The target was a GAF domain-containing protein from Alphaproteobacteria.

Target sequence: MTSPANRALDLAPLLRAQAQLNQPHTLFRAVEQTCRARFGFRFLTVLRNLPGTGNVMRMHSSEPDYPTGALKPMGLTEWGKVVLDGGKCWLGNSADDVRWAFPDAELILSKGCEACACAPVLWAGRCVGVLSLNDARDAYSRDDMADMSLIAQTLAPALI

Starting minibinder sequence: LSVELNPKERDFYQSLRKAVAYAKEHGLDALAFWKGFKEFLLSEKMPERTKREILEDVKREFGL

Here is the predicted structure of the unmutated complex.
């Protein structure tokens, strides 16, 4: 359980952010700030898994040309079986991995992003959303995923 | 629908119907959901007529 940061993961600022006004934007910005400082990314997204639909909706994006509100039937994909149905982290580290996972892979790849780390947000045994970080090939490790998974759990109140 | 759907096409059809119904049920922008799904569906390997039939059938069903 190792982070690339030189210090232990501190979730207290995220838990405090949950209590502040202007939700869910305040929480999303705090998660984005924490992830930027600890892991870095070229862009970050938060998806909500819409109950009973097989679709996800992008609730937050650090990149303007990857906008919020877009709906995708990711539950119909093999990625969706792993992350949404299985509630498991997924780590892609190549262009082929990105194309396997996402129908809109060419947009992701156009930003130079050949790595994608996806941490499901679990509530009552169900995946209610996904935190995703995107960066250059090999940017993220399995140890990073453990920390990302803990950070992702702080998003649950905004995604249920 | 004027076309028969194979099981995969039926999954897309039902997924779209569920997404739009969810939006209507929760006071969200159902047309925006339909449009977002349309962008996904256009990239799928299925006949263009089938894509149009799925999209237009759901749009008509929910009055979008």
């Amino acid at each position: 359980m190792t982070s690339p940061a030189n210090r232990a993961l501190d979730l207290a600022p995220l838990l405090r952010a949950q209590a502040q006004l202007n939700q869910p934007h305040t929480l999303f910005r705090a998660v984005e700030q924490t992830c930027r400082a600890r892991f870095g990314f070229r862009f970050l997204t938060v998806l909500r898994n819409l109950p009973g639909t097989g679709n996800v909706m992008r609730m937050h994006s650090s990149e303007p040309d990857y906008p919020t509100g877009a709906l995708k039937p990711m539950g119909l994909t093999e990625w969706g079986k792993v992350v949404l149905d299985g509630g498991k982290c997924w780590l892609g580290n190549s262009a082929d991995d990105v194309r396997w996972a996402f129908p809109d892979a060419e947009l992701i790849l156009s930003k130079g992003c050949e790595a994608c780390a996806c941490a499901p947000v679990l509530w009552a045994g169900r995946c209610v959303g996904v935190l995703s970080l995107n960066d250059a090939r090999d940017a993220y490790s399995r140890d990073d995923m453990a920390d990302m998974s803990l950070i992702a759990q702080t998003l649950a109140p905004a995604l249920i | 629908l004027s076309v028969e759907l194979n099981p995969k096409e039926r999954d897309f059809y039902q997924s779209l119907r569920k997404a739009v119904a969810y939006a209507k049920e929760h006071g969200l922008d159902a047309l925006a959901f339909w449009k977002g799904f349309k962008e996904f569906l256009l990239s799928e390997k299925m006949p263009e007529r089938t894509k149009r039939e799925i999209l237009e059938d759901v749009k008509r069903e929910f009055g979008l």

Nothing was measured in the laboratory; all structures and changes in binding were computed predictions.

The first design carried p.Ser15Ala and was predicted to bind better than the start. Ser15, in the binder's first helix, had hydrogen-bonded through its side chain to target Asn55 and the backbone of target Thr53. Alanine kept only a backbone hydrogen bond to Asn55, suggesting that the hydroxyl's bonds did little to repay the cost of removing it from water. This variant became the working design.

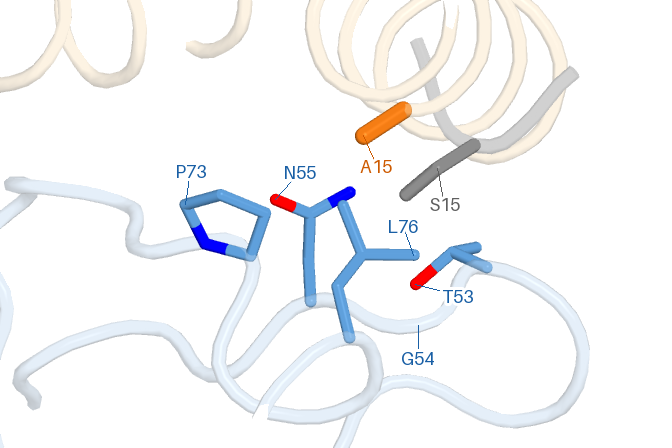
The p.Ser15Ala site, with the old side chain gray, the new one orange, and target residues including Thr53 and Asn55 blue. In every panel, a dashed line is a polar contact in that particular model; the text goes by what most predictions agree on, which may be fewer bonds.

With p.Ala15Ser/p.Leu42Glu, predicted binding was far worse, and no reliable complex emerged. Binder Ala15 had bonded to target Asn55 through its backbone, while Leu42, in the binder's second helix, had made no lasting target contact. Replacing leucine with a charge may have disturbed the binder's own packing, but that mutation was not examined alone.

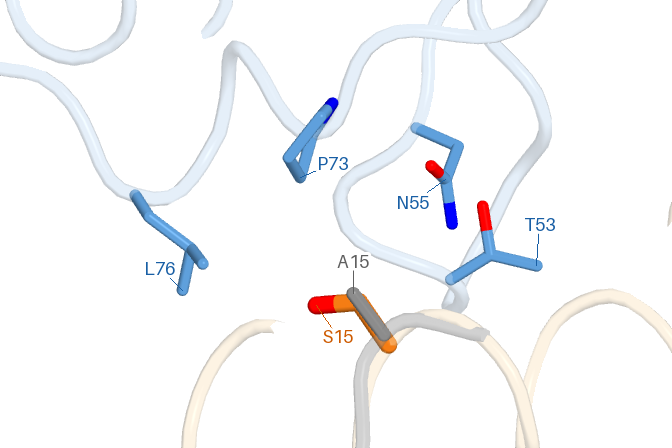
The p.Ala15Ser mutation laid onto the earlier design's pose, near target Thr53 and Asn55.

The p.Phe37Met design was predicted to bind far worse than the working design. From the second helix, binder Phe37 had rested against target Asn55, Leu71 and Pro73; with methionine, the binder's placement became uncertain. A flexible hydrophobic chain was apparently no substitute for a broad, rigid ring.

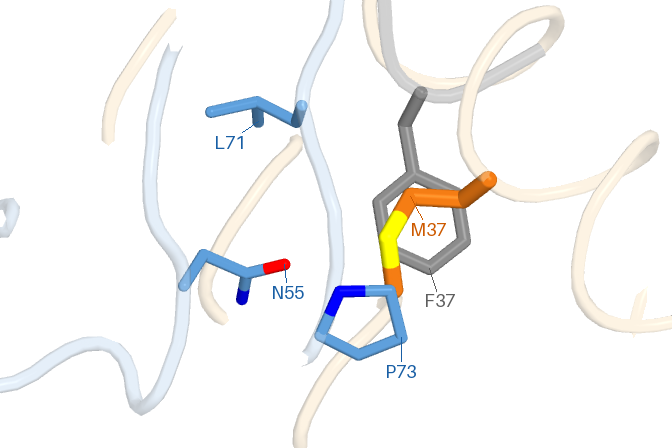
The p.Phe37Met mutation beside target Asn55, Leu71 and Pro73.

One helical turn away, p.Phe33Ile made predicted binding much worse. Binder Phe33 had covered the hydrophobic side chains of target Leu50 and Met57, and the variant had no dependable bound arrangement. Isoleucine, shorter and branched near the backbone, probably could not span the same patch.

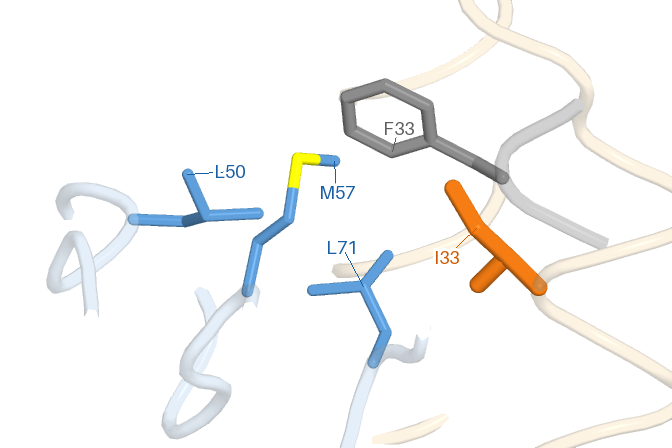
The p.Phe33Ile mutation with target Leu50, Met57 and Leu71.

A design bearing p.Ala15Leu was expected to bind far worse. Binder Ala15 had sat close enough to target Asn55 for a backbone hydrogen bond, whereas the leucine variant could not be placed reliably. Such a close approach likely left too little room for a large side chain.

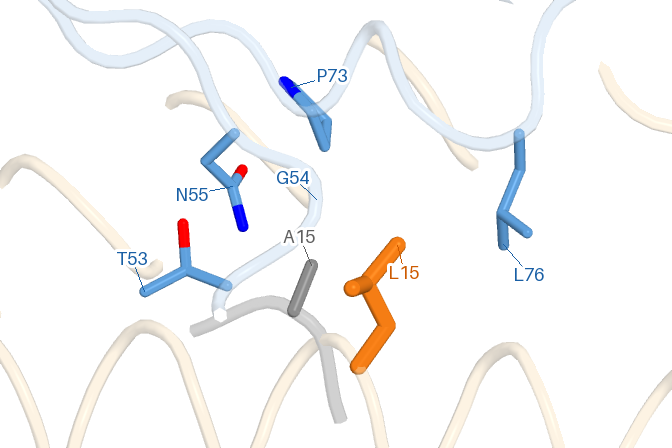
The p.Ala15Leu mutation near target Thr53, Gly54 and Asn55.

The loop mutation p.Glu44Trp gave much worse predicted binding. Binder Glu44 had only grazed target Pro103, and tryptophan packed against it. Binder Phe40 gained contacts with target Lys72 and Asp104, and binder Ser43 also reached Asp104, but binder Phe37 lost target Asn55. The bulky ring may have shifted the binder into a poorer fit despite the added contacts.

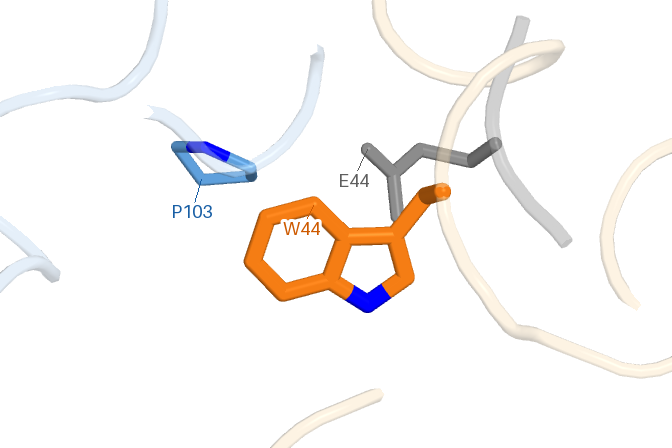
The p.Glu44Trp mutation next to target Pro103.

After p.Phe33His, the binder was predicted to bind far worse. The packing of its Phe33 on target Leu50 and Met57 gave way to an uncertain complex. Histidine is aromatic but smaller and more polar, so a ring alone seemed insufficient for this hydrophobic patch.

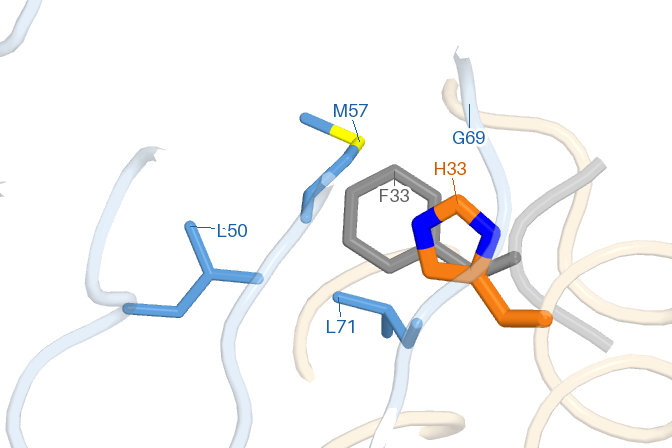
The p.Phe33His mutation among target Leu50, Met57 and Leu71.

Modelled binding was also far worse with p.Phe37Thr. Without the binder ring that had joined target Asn55, Leu71 and Pro73, no convincing pose was found. Small, polar threonine presumably left much of that surface uncovered.

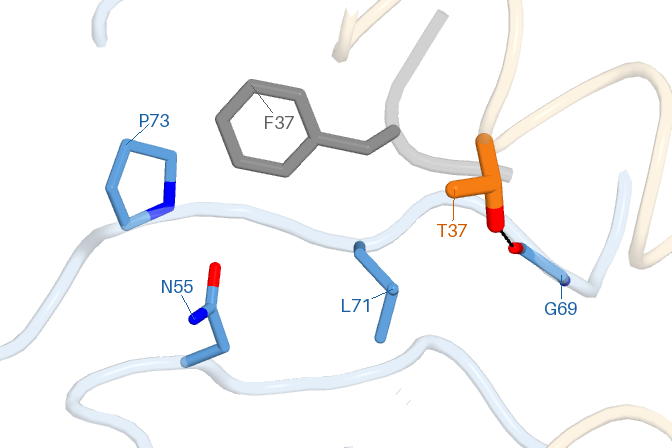
The p.Phe37Thr mutation with target Asn55, Leu71 and Pro73.

The pair p.Phe12Trp/p.Lys18Leu produced a design predicted to bind much worse. In the binder's first helix, Phe12 had touched target Pro73 and Leu76, and Lys18 had lain against target Thr53. The variant had no trustworthy pose, and possible crowding by tryptophan could not be separated from the loss of lysine's long, charged chain.

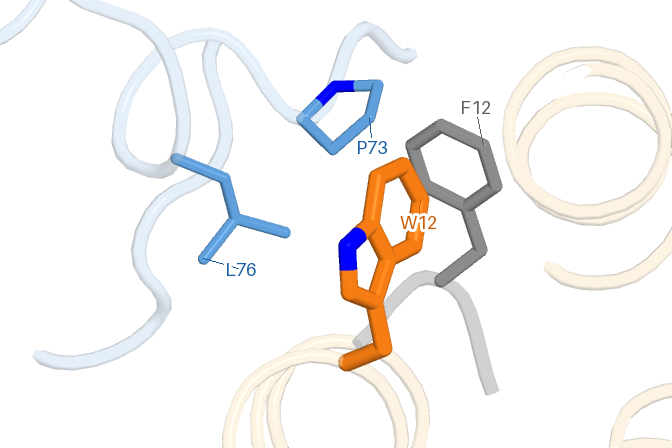
The p.Phe12Trp mutation beside target Pro73 and Leu76.

Combining p.Tyr22Glu/p.Phe37Tyr left predicted binding far worse and the complex poorly defined. Tyr22, in the binder's first helix, had packed against target Leu50, Pro51 and Thr53, and binder Phe37 against target Asn55, Leu71 and Pro73. Both mutations brought polar groups to largely nonpolar contacts, and either or both could have been responsible.

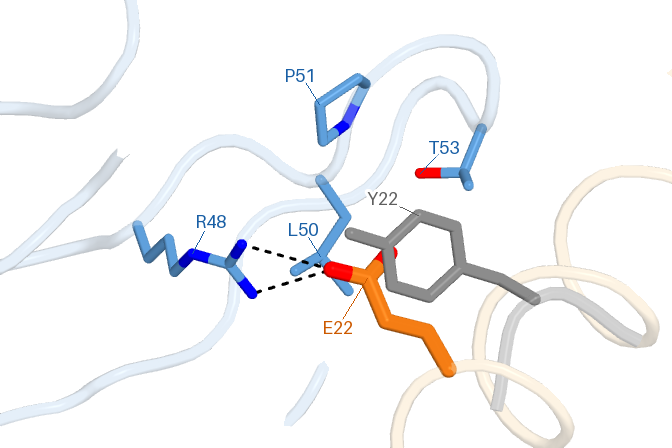
The p.Tyr22Glu mutation near target Arg48, Leu50, Pro51 and Thr53.

The single mutation p.Tyr22Phe was predicted to make binding far worse. The binder's ring still met target Pro51 and Thr53 but no longer reached Leu50, a modest change that did not fully explain the result. Tyr22 had hydrogen-bonded to target Arg48 in the starting design, so its hydroxyl may have mattered, although that bond was not seen in the working design at this stage.

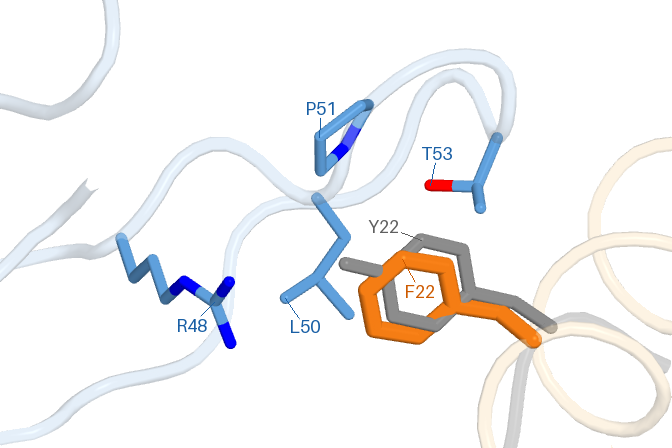
The p.Tyr22Phe mutation with target Arg48, Leu50, Pro51 and Thr53.

With p.Leu28Glu, the design was predicted to bind far better. Leu28, in a binder loop, had made no consistent target contact, whereas glutamate formed a salt bridge with target Arg48. The new charge pair probably accounted for the gain, which came even though binder Tyr22 lost contact with target Leu50. Glu28 joined Ala15 in the working design.

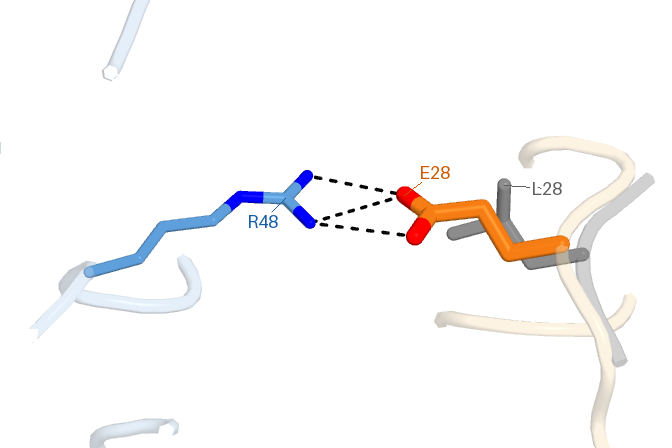
The p.Leu28Glu mutation beside target Arg48.

The p.Glu28Ile/p.Glu44Val design was expected to bind much worse. Isoleucine could not keep the salt bridge to target Arg48, valine replaced a residue that had only brushed target Pro103, and the binder's position became unclear. Loss of the charge pair was a plausible cause, though the two mutations were not separated.

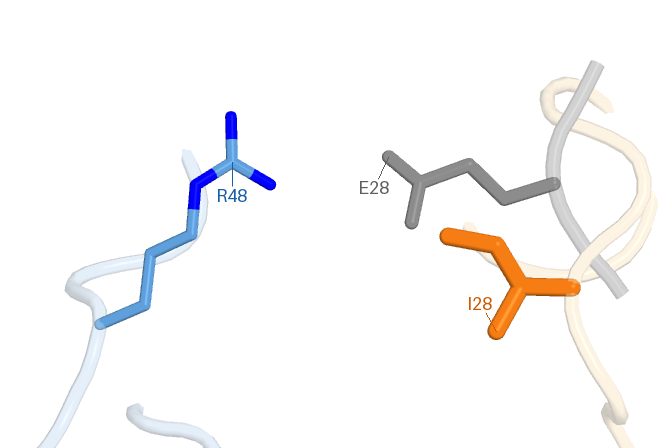
The p.Glu28Ile mutation next to target Arg48.

Introducing p.Phe12Tyr/p.Glu44Gln led to better predicted binding. Binder Tyr12 preserved the ring's packing against target Pro73 and Leu76, while binder Gln44 turned a glancing contact with target Pro103 into a hydrogen bond to its backbone. An amide can donate such a bond where a carboxylate cannot, but neither mutation could be credited alone. Both entered the working design.

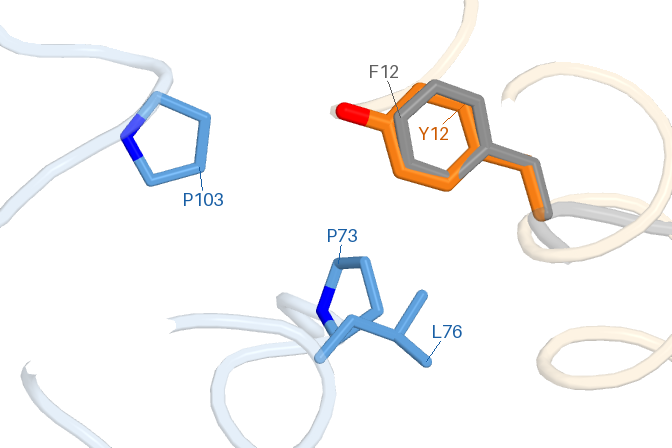
The p.Phe12Tyr mutation with target Pro73, Leu76 and Pro103.

In the first helix, p.Ala19Met made computed binding far worse. Binder Ala19 had lightly touched target Thr53, Asn55 and Leu71; methionine pressed against target Leu50, Asn55 and Leu71. The fuller contact may have reflected crowding in a space better suited to a methyl group.

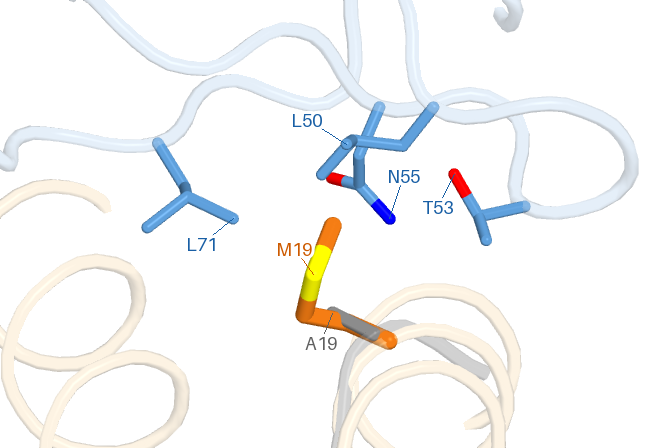
The p.Ala19Met mutation among target Leu50, Thr53, Asn55 and Leu71.

On its own, p.Ala15Ser gave a design predicted to bind about as well as the working design. Serine kept the backbone hydrogen bond to target Asn55 and added one from its side chain. The hydroxyl again seemed to offer no net benefit, although here it carried no evident penalty. Ala15 was retained.

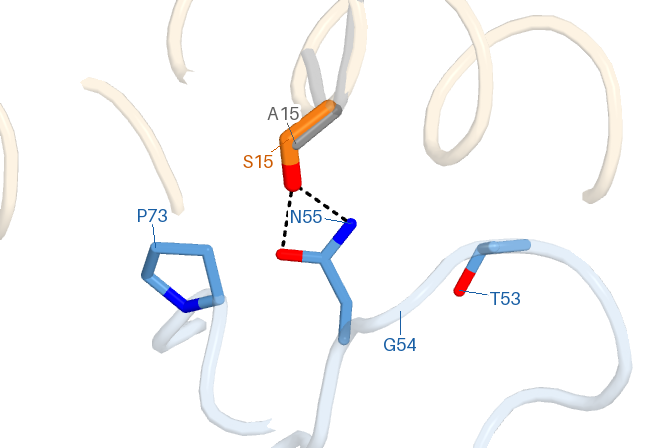
The p.Ala15Ser mutation near target Thr53, Gly54 and Asn55.

The design with p.Phe33Trp was predicted to bind worse. Tryptophan contacted target Leu50, Met57 and Leu71, as phenylalanine did in the working design, but binder Tyr22 lost the hydrogen bond it had by then regained with target Arg48. The larger ring perhaps covered the patch at the expense of its neighbors' alignment.

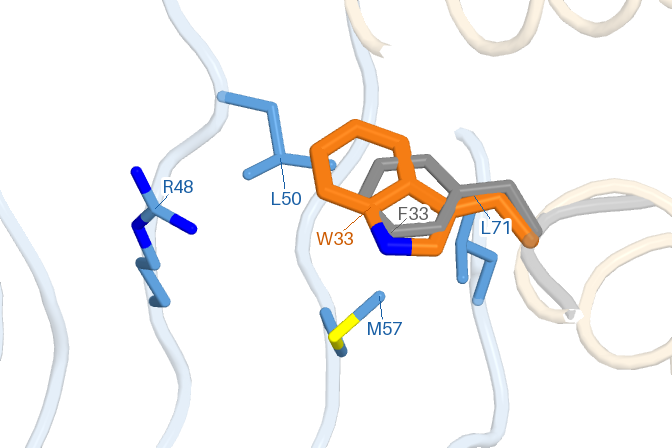
The p.Phe33Trp mutation with target Arg48, Leu50, Met57 and Leu71.

Predicted binding was essentially unchanged by p.Gln44Ile. Isoleucine exchanged the hydrogen bond to the backbone of target Pro103 for packing against that residue, suggesting that the two interactions were of similar value. Gln44 stayed in place.

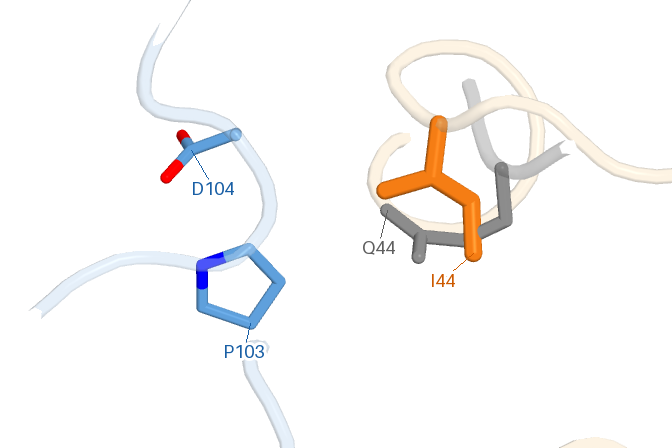
The p.Gln44Ile mutation beside target Pro103 and Asp104.

The best design overall carried p.Phe12Tyr/p.Ser15Ala/p.Leu28Glu/p.Glu44Gln. It was predicted to bind far better than the start, and its interface was modelled with confidence.

Final sequence: LSVELNPKERDYYQALRKAVAYAKEHGEDALAFWKGFKEFLLSQKMPERTKREILEDVKREFGL

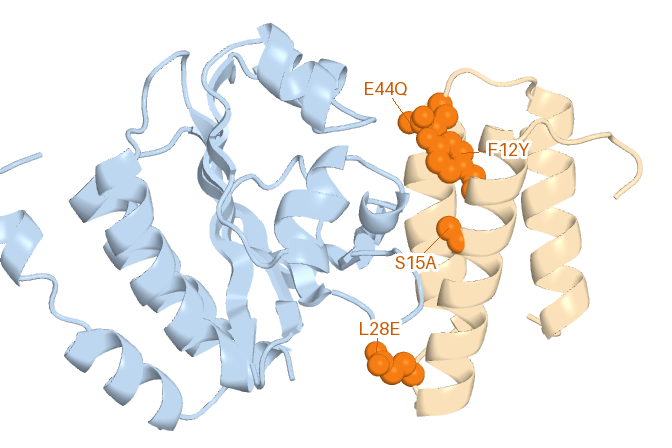
The whole final complex, with the target pale blue, the binder pale orange, and side chains that differ from the start as orange spheres.

Against this target, the predictions favored an aromatic binding face supported by a salt bridge from binder Glu28 to target Arg48. Binder Phe33 covered target Leu50, Met57 and Leu71, and binder Phe37 covered target Asn55, Leu71 and Pro73; no replacement tried matched phenylalanine at either site. Binder position 22 favored tyrosine, which packed against target Pro51 and Thr53 and could hydrogen-bond to Arg48. Tyrosine or phenylalanine at binder position 12 suited target Pro73 and Leu76. Binder Phe40 lay against target Lys72, Pro73 and Pro103, and binder Gly36 made a backbone hydrogen bond with target Leu71, though neither was varied.

Around those rings, the predictions favored alanine or serine at binder position 15, alanine at 19, and a medium-sized glutamine or isoleucine at 44. They argued against bulky residues at 15 and 19, tryptophan at 33 or 44, smaller or nonaromatic residues at 33 and 37, and removal of the Tyr22 hydroxyl or the Glu28 charge.